# A nanobody against a MerR family transcriptional regulator

The starting design is a 123-residue nanobody that sits across a largely helical surface of a MerR family transcriptional regulator from Gammaproteobacteria, using all three CDRs and part of its framework.

Target: MQTAKLDEIITGILEEDERFSLGDLCRACCLPAEQLLEMVDEGIIEPLDYQQTTTAWQFAGNSVVRVRTVIRLQQDLGINLAGAALAVELLDEIKVLRGSLRRGEHDH

Starting binder: QVQLQESGGGLVQAGSSLRLACAATGSTSGILVIGWYRQAPGKQRGMVAIITILGSLRYADSVKGRFTISRDNAKNTVYLQMNSLKPEDTATYYCHAAAPGRNILDLGFDHYWGQGTQVTVSS

Computed backbone of the complex, before any changes:
Amino acid sequence: MQTAKLDEIITGILEEDERFSLGDLCRACCLPAEQLLEMVDEGIIEPLDYQQTTTAWQFAGNSVVRVRTVIRLQQDLGINLAGAALAVELLDEIKVLRGSLRRGEHDH
Amino acid sequence: QVQLQESGGGLVQAGSSLRLACAATGSTSGILVIGWYRQAPGKQRGMVAIITILGSLRYADSVKGRFTISRDNAKNTVYLQMNSLKPEDTATYYCHAAAPGRNILDLGFDHYWGQGTQVTVSS
Repeated sequence: MQTAKLDEIITGILEEDERFSLGDLCRACCLPAEQLLEMVDEGIIEPLDYQQTTTAWQFAGNSVVRVRTVIRLQQDLGINLAGAALAVELLDEIKVLRGSLRRGEHDH
Repeated sequence: QVQLQESGGGLVQAGSSLRLACAATGSTSGILVIGWYRQAPGKQRGMVAIITILGSLRYADSVKGRFTISRDNAKNTVYLQMNSLKPEDTATYYCHAAAPGRNILDLGFDHYWGQGTQVTVSS
């Protein structure tokens, strides 16, 4: 089975059915809540409903991958959280551009 | 790095049951999903059942109601209970796990596979 198809299956399950509490993210990422709350403030991860109390917040399953990427950027490159947040946004955009594979004239 | 070892396959008659086990060793704390795929000769490998780190379950339509995936976290082992087996279930069954990818330049997954265990269901 091709890696891209596996990634699609796993992403779909995590996004559609998984709802991580803040505590679930702490355990899955091995991080204290304070660090995850900073990432929420920076827009790296986003609860599905901000108006809930933090104990009732739910995150989509892809939040685990985003948190891990930010931590690795900070550790590997020594950049601050705001820099890591920007880097993740740029990586998202690069992934979209690579996926499109389009250089057509209809892109205006 | 994660290693997966399947066990429990065999030759059984239609209507029988089998229980597959997949033991995970190594760096297992990062596993987000683990489950079973199967491949019959001449066919593509397809999803059978998946269990997530939070316990959400997914099954292929062809096995719903007959197969049950479960996990024993203390043993880092995932089970596939296969009931009411049909000849169409004959395949090599592979354990699979996915963790966040080590390639920092993308947001994909690292994938780990066992060697596979044969399940043969005779009519």

Binder V33, I50, A98 and F109 cover a hydrophobic stripe formed by target I10, I13 and L14, while framework Y37 and W113 rest on target L6. CDR2 reaches toward target D17, E18 and F20, and CDR3 runs along the target helix bearing V65, T69 and R72.

Structures and outcomes here are computed, not measured, so each verdict on binding is a prediction from a modelled interface. Every variant is built on and compared with the template, the best binder so far.

## The hydrophobic stripe and the acidic loop

The V33P and P100R variant is predicted to lose a great deal of affinity. In the template, binder V33 lies against target I10, and binder P100 against target V65. The variant has no reliable pose. Proline may distort CDR1, or arginine may sit badly on a nonpolar patch, but the two cannot be separated.

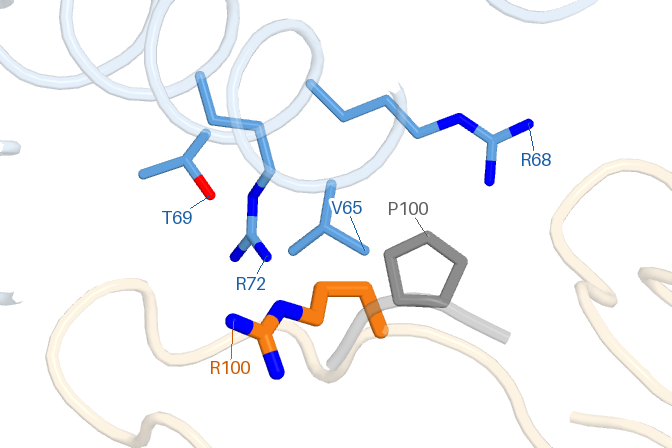
Binder P100R beside target V65, R68, T69 and R72, with the old side chain gray, the new one orange and target residues blue. Each close-up shows one of several predicted models, with close polar atoms joined by dashes; the text goes by what most predictions agree on, which may be fewer bonds.

After L54V and H111V, the binder is expected to bind far more weakly than the template. Binder L54 touches target E18, F20 and D24, while binder H111 leans on target L6 and hydrogen-bonds to target D7. Valine is shorter than either and cannot make that bond, a plausible explanation, though the variant cannot be placed with confidence.

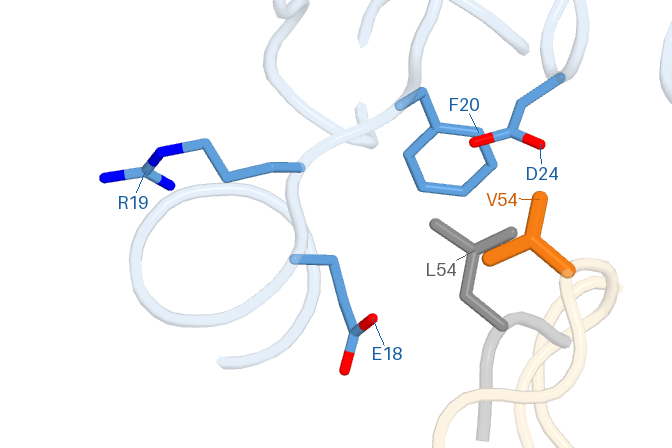
Binder L54V near target E18, F20 and D24.

Under T52Y and R58L, predicted affinity goes down sharply. Binder T52 hydrogen-bonds to target E18, and binder R58 lies on target I13 while pairing with target D17. No dependable pose emerges. Leucine cannot form the salt bridge, and tyrosine may crowd the loop.

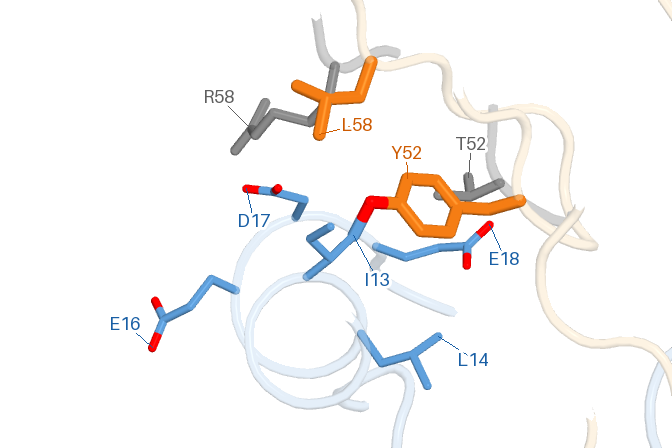
Binder T52Y and R58L near target I13, D17 and E18.

The consequence of T52F and I53E is weaker predicted binding. Binder F52 meets target I13, L14 and E18 but lacks threonine's hydrogen bond. Binder E53 trades packing on target F20 for a salt bridge to target R68, and binder L54 leaves target E18. The new contacts apparently do not repay the losses, and the starting design remains the template.

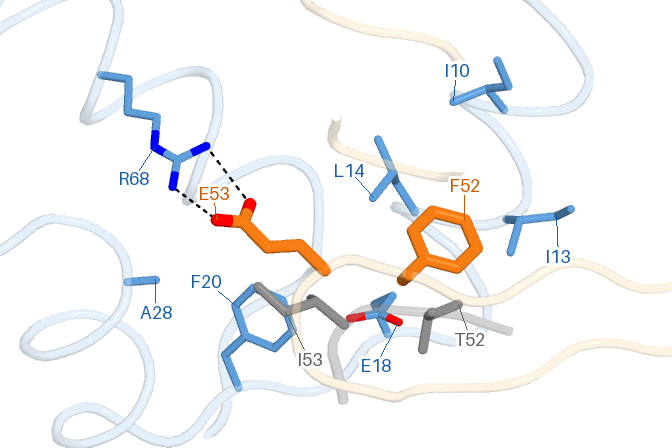
Binder T52F and I53E among target I13, L14, E18, F20 and R68.

## The arginine-bearing helix and the neighbouring pocket

With I53V and P100L, affinity is predicted to increase. Binder V53 shifts from target F20 to target A28 and V64. Where proline touched target V65, binder L100 lies along target R68 and T69 and makes a backbone hydrogen bond to target R72. The backbones of binder G30 and I31 now engage target R68, although binder T52 and L54 let go of target E18. This looks like a resettling toward the helix, for which neither mutation alone can be credited. The variant becomes the template.

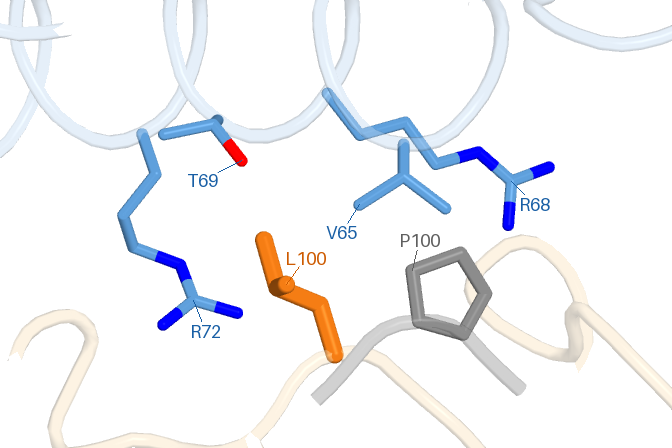
Binder P100L beside target V65, R68, T69 and R72.

The I50K and L54F variant loses much of its predicted affinity. Binder I50 covers target I13, and binder L54 now fills a pocket lined by target F20, D24, L25, A28, G61 and V64. A charge on the stripe or a ring in that pocket could each be costly, but there is no trustworthy pose to inspect.

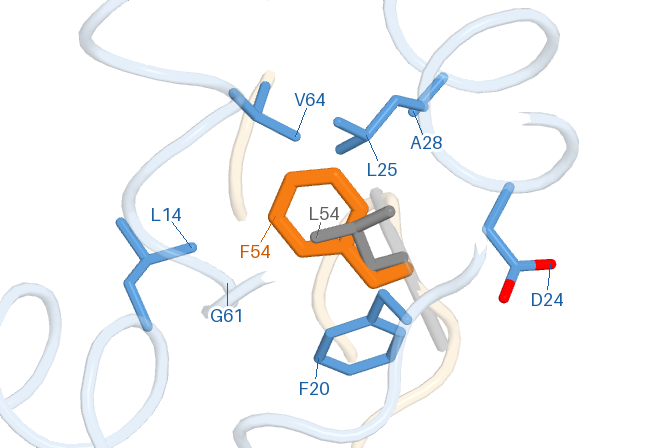
Binder L54F, laid onto the earlier design's pose, among target F20, L25, A28 and V64.

After R58N and L105V, the binder is expected to roughly match the template, which stays in place. Binder N58 still touches target I13 but gives up arginine's salt bridge, which in this template is to target E16. Binder V105 keeps the backbone hydrogen bond to target R98. Some packing on target I13 and V65 also goes, so both it and the salt bridge seem dispensable.

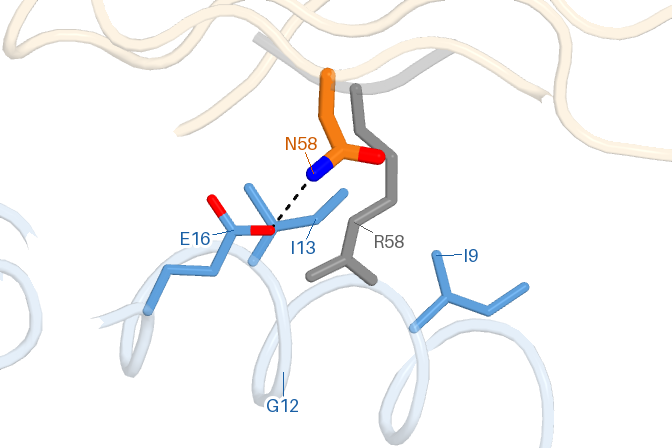
Binder R58N near target I13 and E16.

Under G30S and G108N, modelled affinity goes up, and both mutations are carried forward. Binder S30 keeps the backbone bond to target R68, and binder N108, like the glycine, only grazes target D7. Binder V33 gains target I13, while binder L100 loses target T69. These contacts do not explain the gain; replacing glycines may steady the loops.

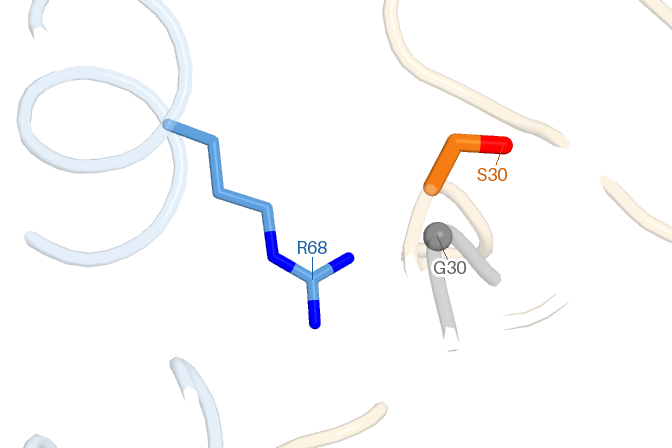
Binder G30S beside target R68.

## CDR3 and the flanks of CDR2

R102Y with F109V results in greatly weakened predicted binding. Binder position 102 hardly reaches target R72 with either side chain. Binder F109, however, spans target D7, I10 and L14, whereas valine merely brushes D7. Binder I104 also loses target T69. The missing ring is the likelier cause, though it is not tested alone.

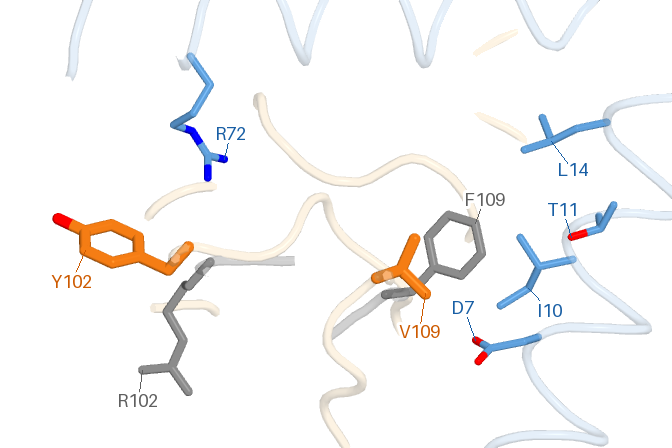
Binder F109V and R102Y with target D7, I10, L14 and R72.

Given L107R and F109W, predicted affinity stays about where it is. Binder W109 keeps the phenylalanine's contacts, reaches target V65 and hydrogen-bonds to target T11. Binder R107 exchanges packing on target L91 and K95 for a positive charge close to that lysine, and binder I31 loses its bond to target R68. Gains and penalties may cancel, and neither mutation is kept.

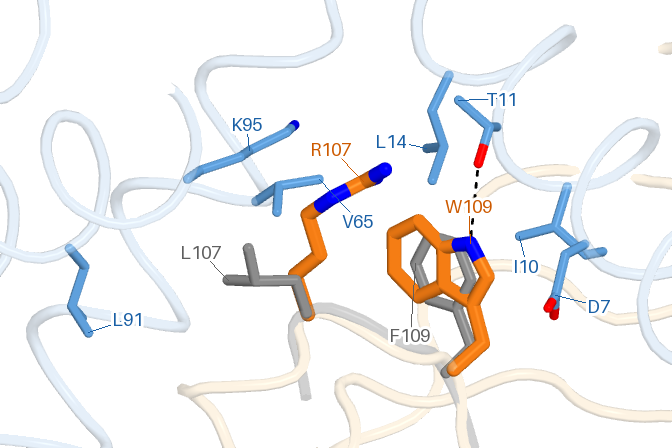
Binder F109W and L107R with target I10, T11, V65, L91 and K95.

The I50L and G101Y variant roughly keeps its predicted affinity. Binder L50 sits more loosely over target I13. Binder Y101 retains the backbone bond to target R72 and adds a hydrogen bond to target T69, while binder L100 loses its own bond to R72. There seems to be room for a ring here, but the template is unchanged.

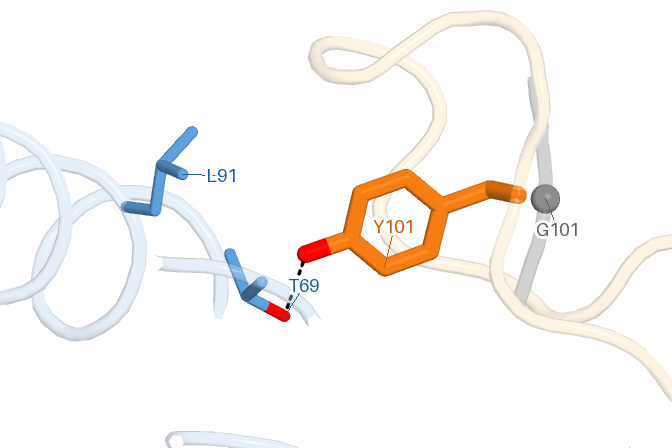
Binder G101Y near target T69 and L91.

After L54T and L107V, the binder is expected to show a large loss in affinity. Of the whole pocket, binder T54 holds only target F20. Binder V107 scarcely reaches target K95 and leaves target L91, and binder L32 loses target V65. Both replacements probably fall short of surfaces that leucine covers.

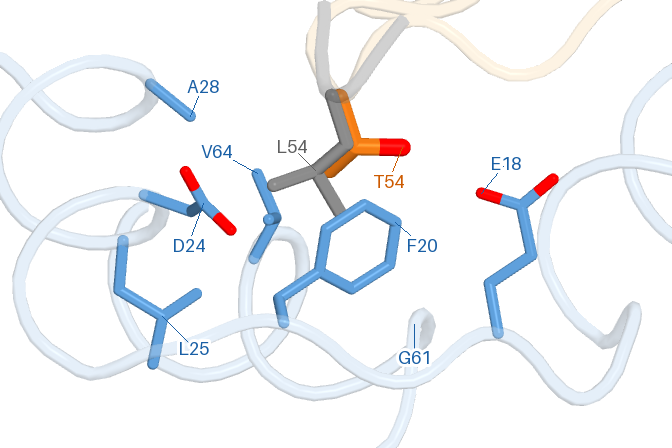
Binder L54T among target F20, D24, L25, A28 and V64.

Under L57N and D106S, computed affinity holds about steady, and the template stands. Before and after, binder position 57 only skims target I13, as binder position 106 does target R98. Such marginal side chains presumably contribute little.

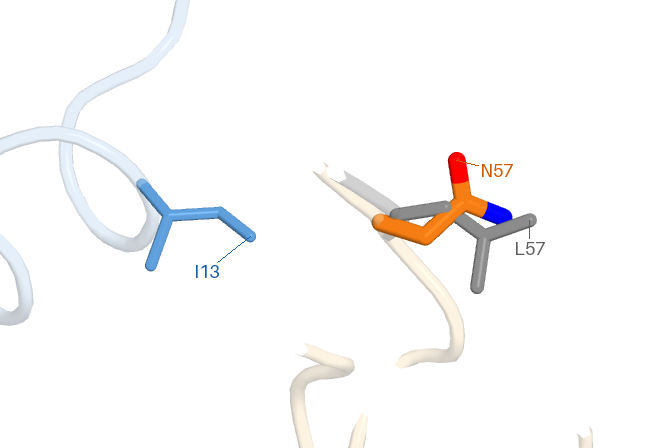
Binder L57N beside target I13.

## The nonpolar surfaces around target L14 and F20

The consequence of V33R and G101W is much weaker predicted binding. Binder V33 nestles among target I10, I13 and L14, and binder G101 bonds to target R72 through its backbone. The variant's placement is uncertain. Since tyrosine was tolerated at binder position 101, arginine on the stripe is the stronger suspect, although tryptophan may contribute.

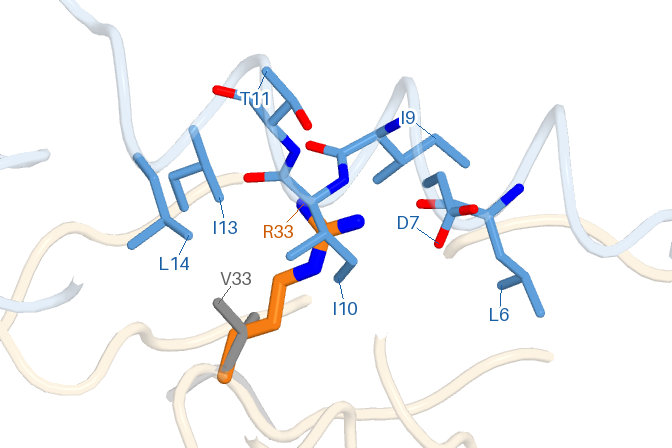
Binder V33R, laid onto the earlier design's pose, near target I10, I13 and L14.

With L54W and I104Y, affinity is expected to decrease. Binder W54 touches target L14, F20 and V64 and hydrogen-bonds to target E18, but abandons target D24, L25, A28 and G61. Binder V53 also loses target V64. Binder Y104 keeps target T69, L73 and L91, adding packing on target R72 and a hydrogen bond to target D76. A poor fit of tryptophan in the pocket may outweigh those additions.

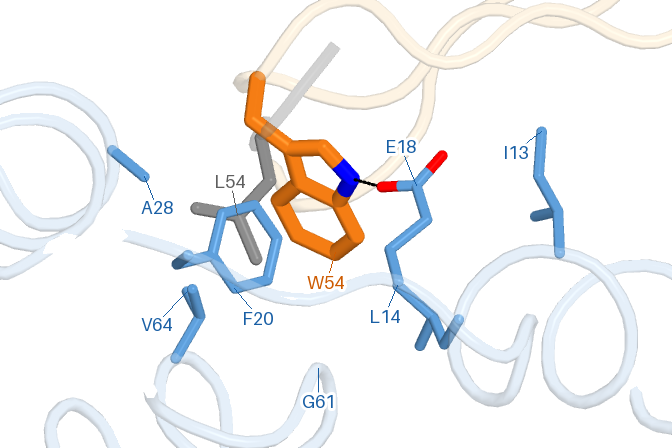
Binder L54W among target L14, E18, F20 and V64.

The S29D and L54E variant suffers a large loss of predicted affinity. Binder S29 bonds to target R68 through its backbone, which aspartate could in principle still do. Glutamate in place of binder L54 would put a negative charge in a mostly nonpolar pocket beside target D24. That is the likelier problem, though no credible pose confirms it.

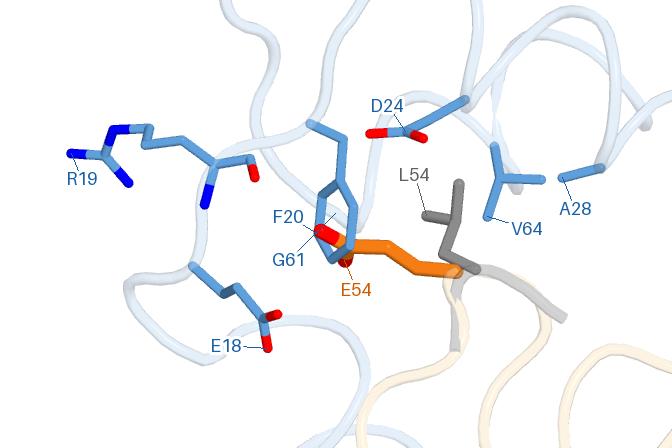
Binder L54E, laid onto the earlier design's pose, near target F20, D24, A28 and V64.

## The whole interface

The best design carries G30S, I53V, P100L and G108N. Its interface is confidently modelled, and it is predicted to bind far better than the start.

Final binder: QVQLQESGGGLVQAGSSLRLACAATGSTSSILVIGWYRQAPGKQRGMVAIITVLGSLRYADSVKGRFTISRDNAKNTVYLQMNSLKPEDTATYYCHAAALGRNILDLNFDHYWGQGTQVTVSS

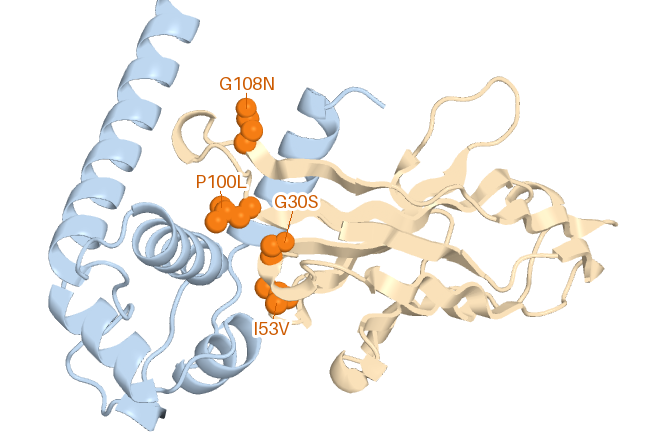
The final complex, with the target pale blue, the binder pale orange and side chains that differ from the start as orange spheres.

The predictions favor nonpolar cover for target I10, I13 and L14: valine at binder position 33, an aliphatic residue at 50 and an aromatic ring at 109. In the pocket by target F20 they favor binder L54. Every variant replacing it fares worse, though always alongside a second mutation. Binder V53 and L100 are favored as a pair, with backbone hydrogen bonds from CDR1 to target R68 and from CDR3 to target R72. Binder I104 and L107 extend the packing to target L91, while binder Y37, H111 and W113 cover target L6.

Binder positions 57, 58, 105 and 106 appear tolerant, and the S30 and N108 pair is preferred to glycines. The predictions argue against charges on the stripe or in the pocket, against shrinking the side chains at binder positions 54 and 109, and against bulky rings in place of binder L54.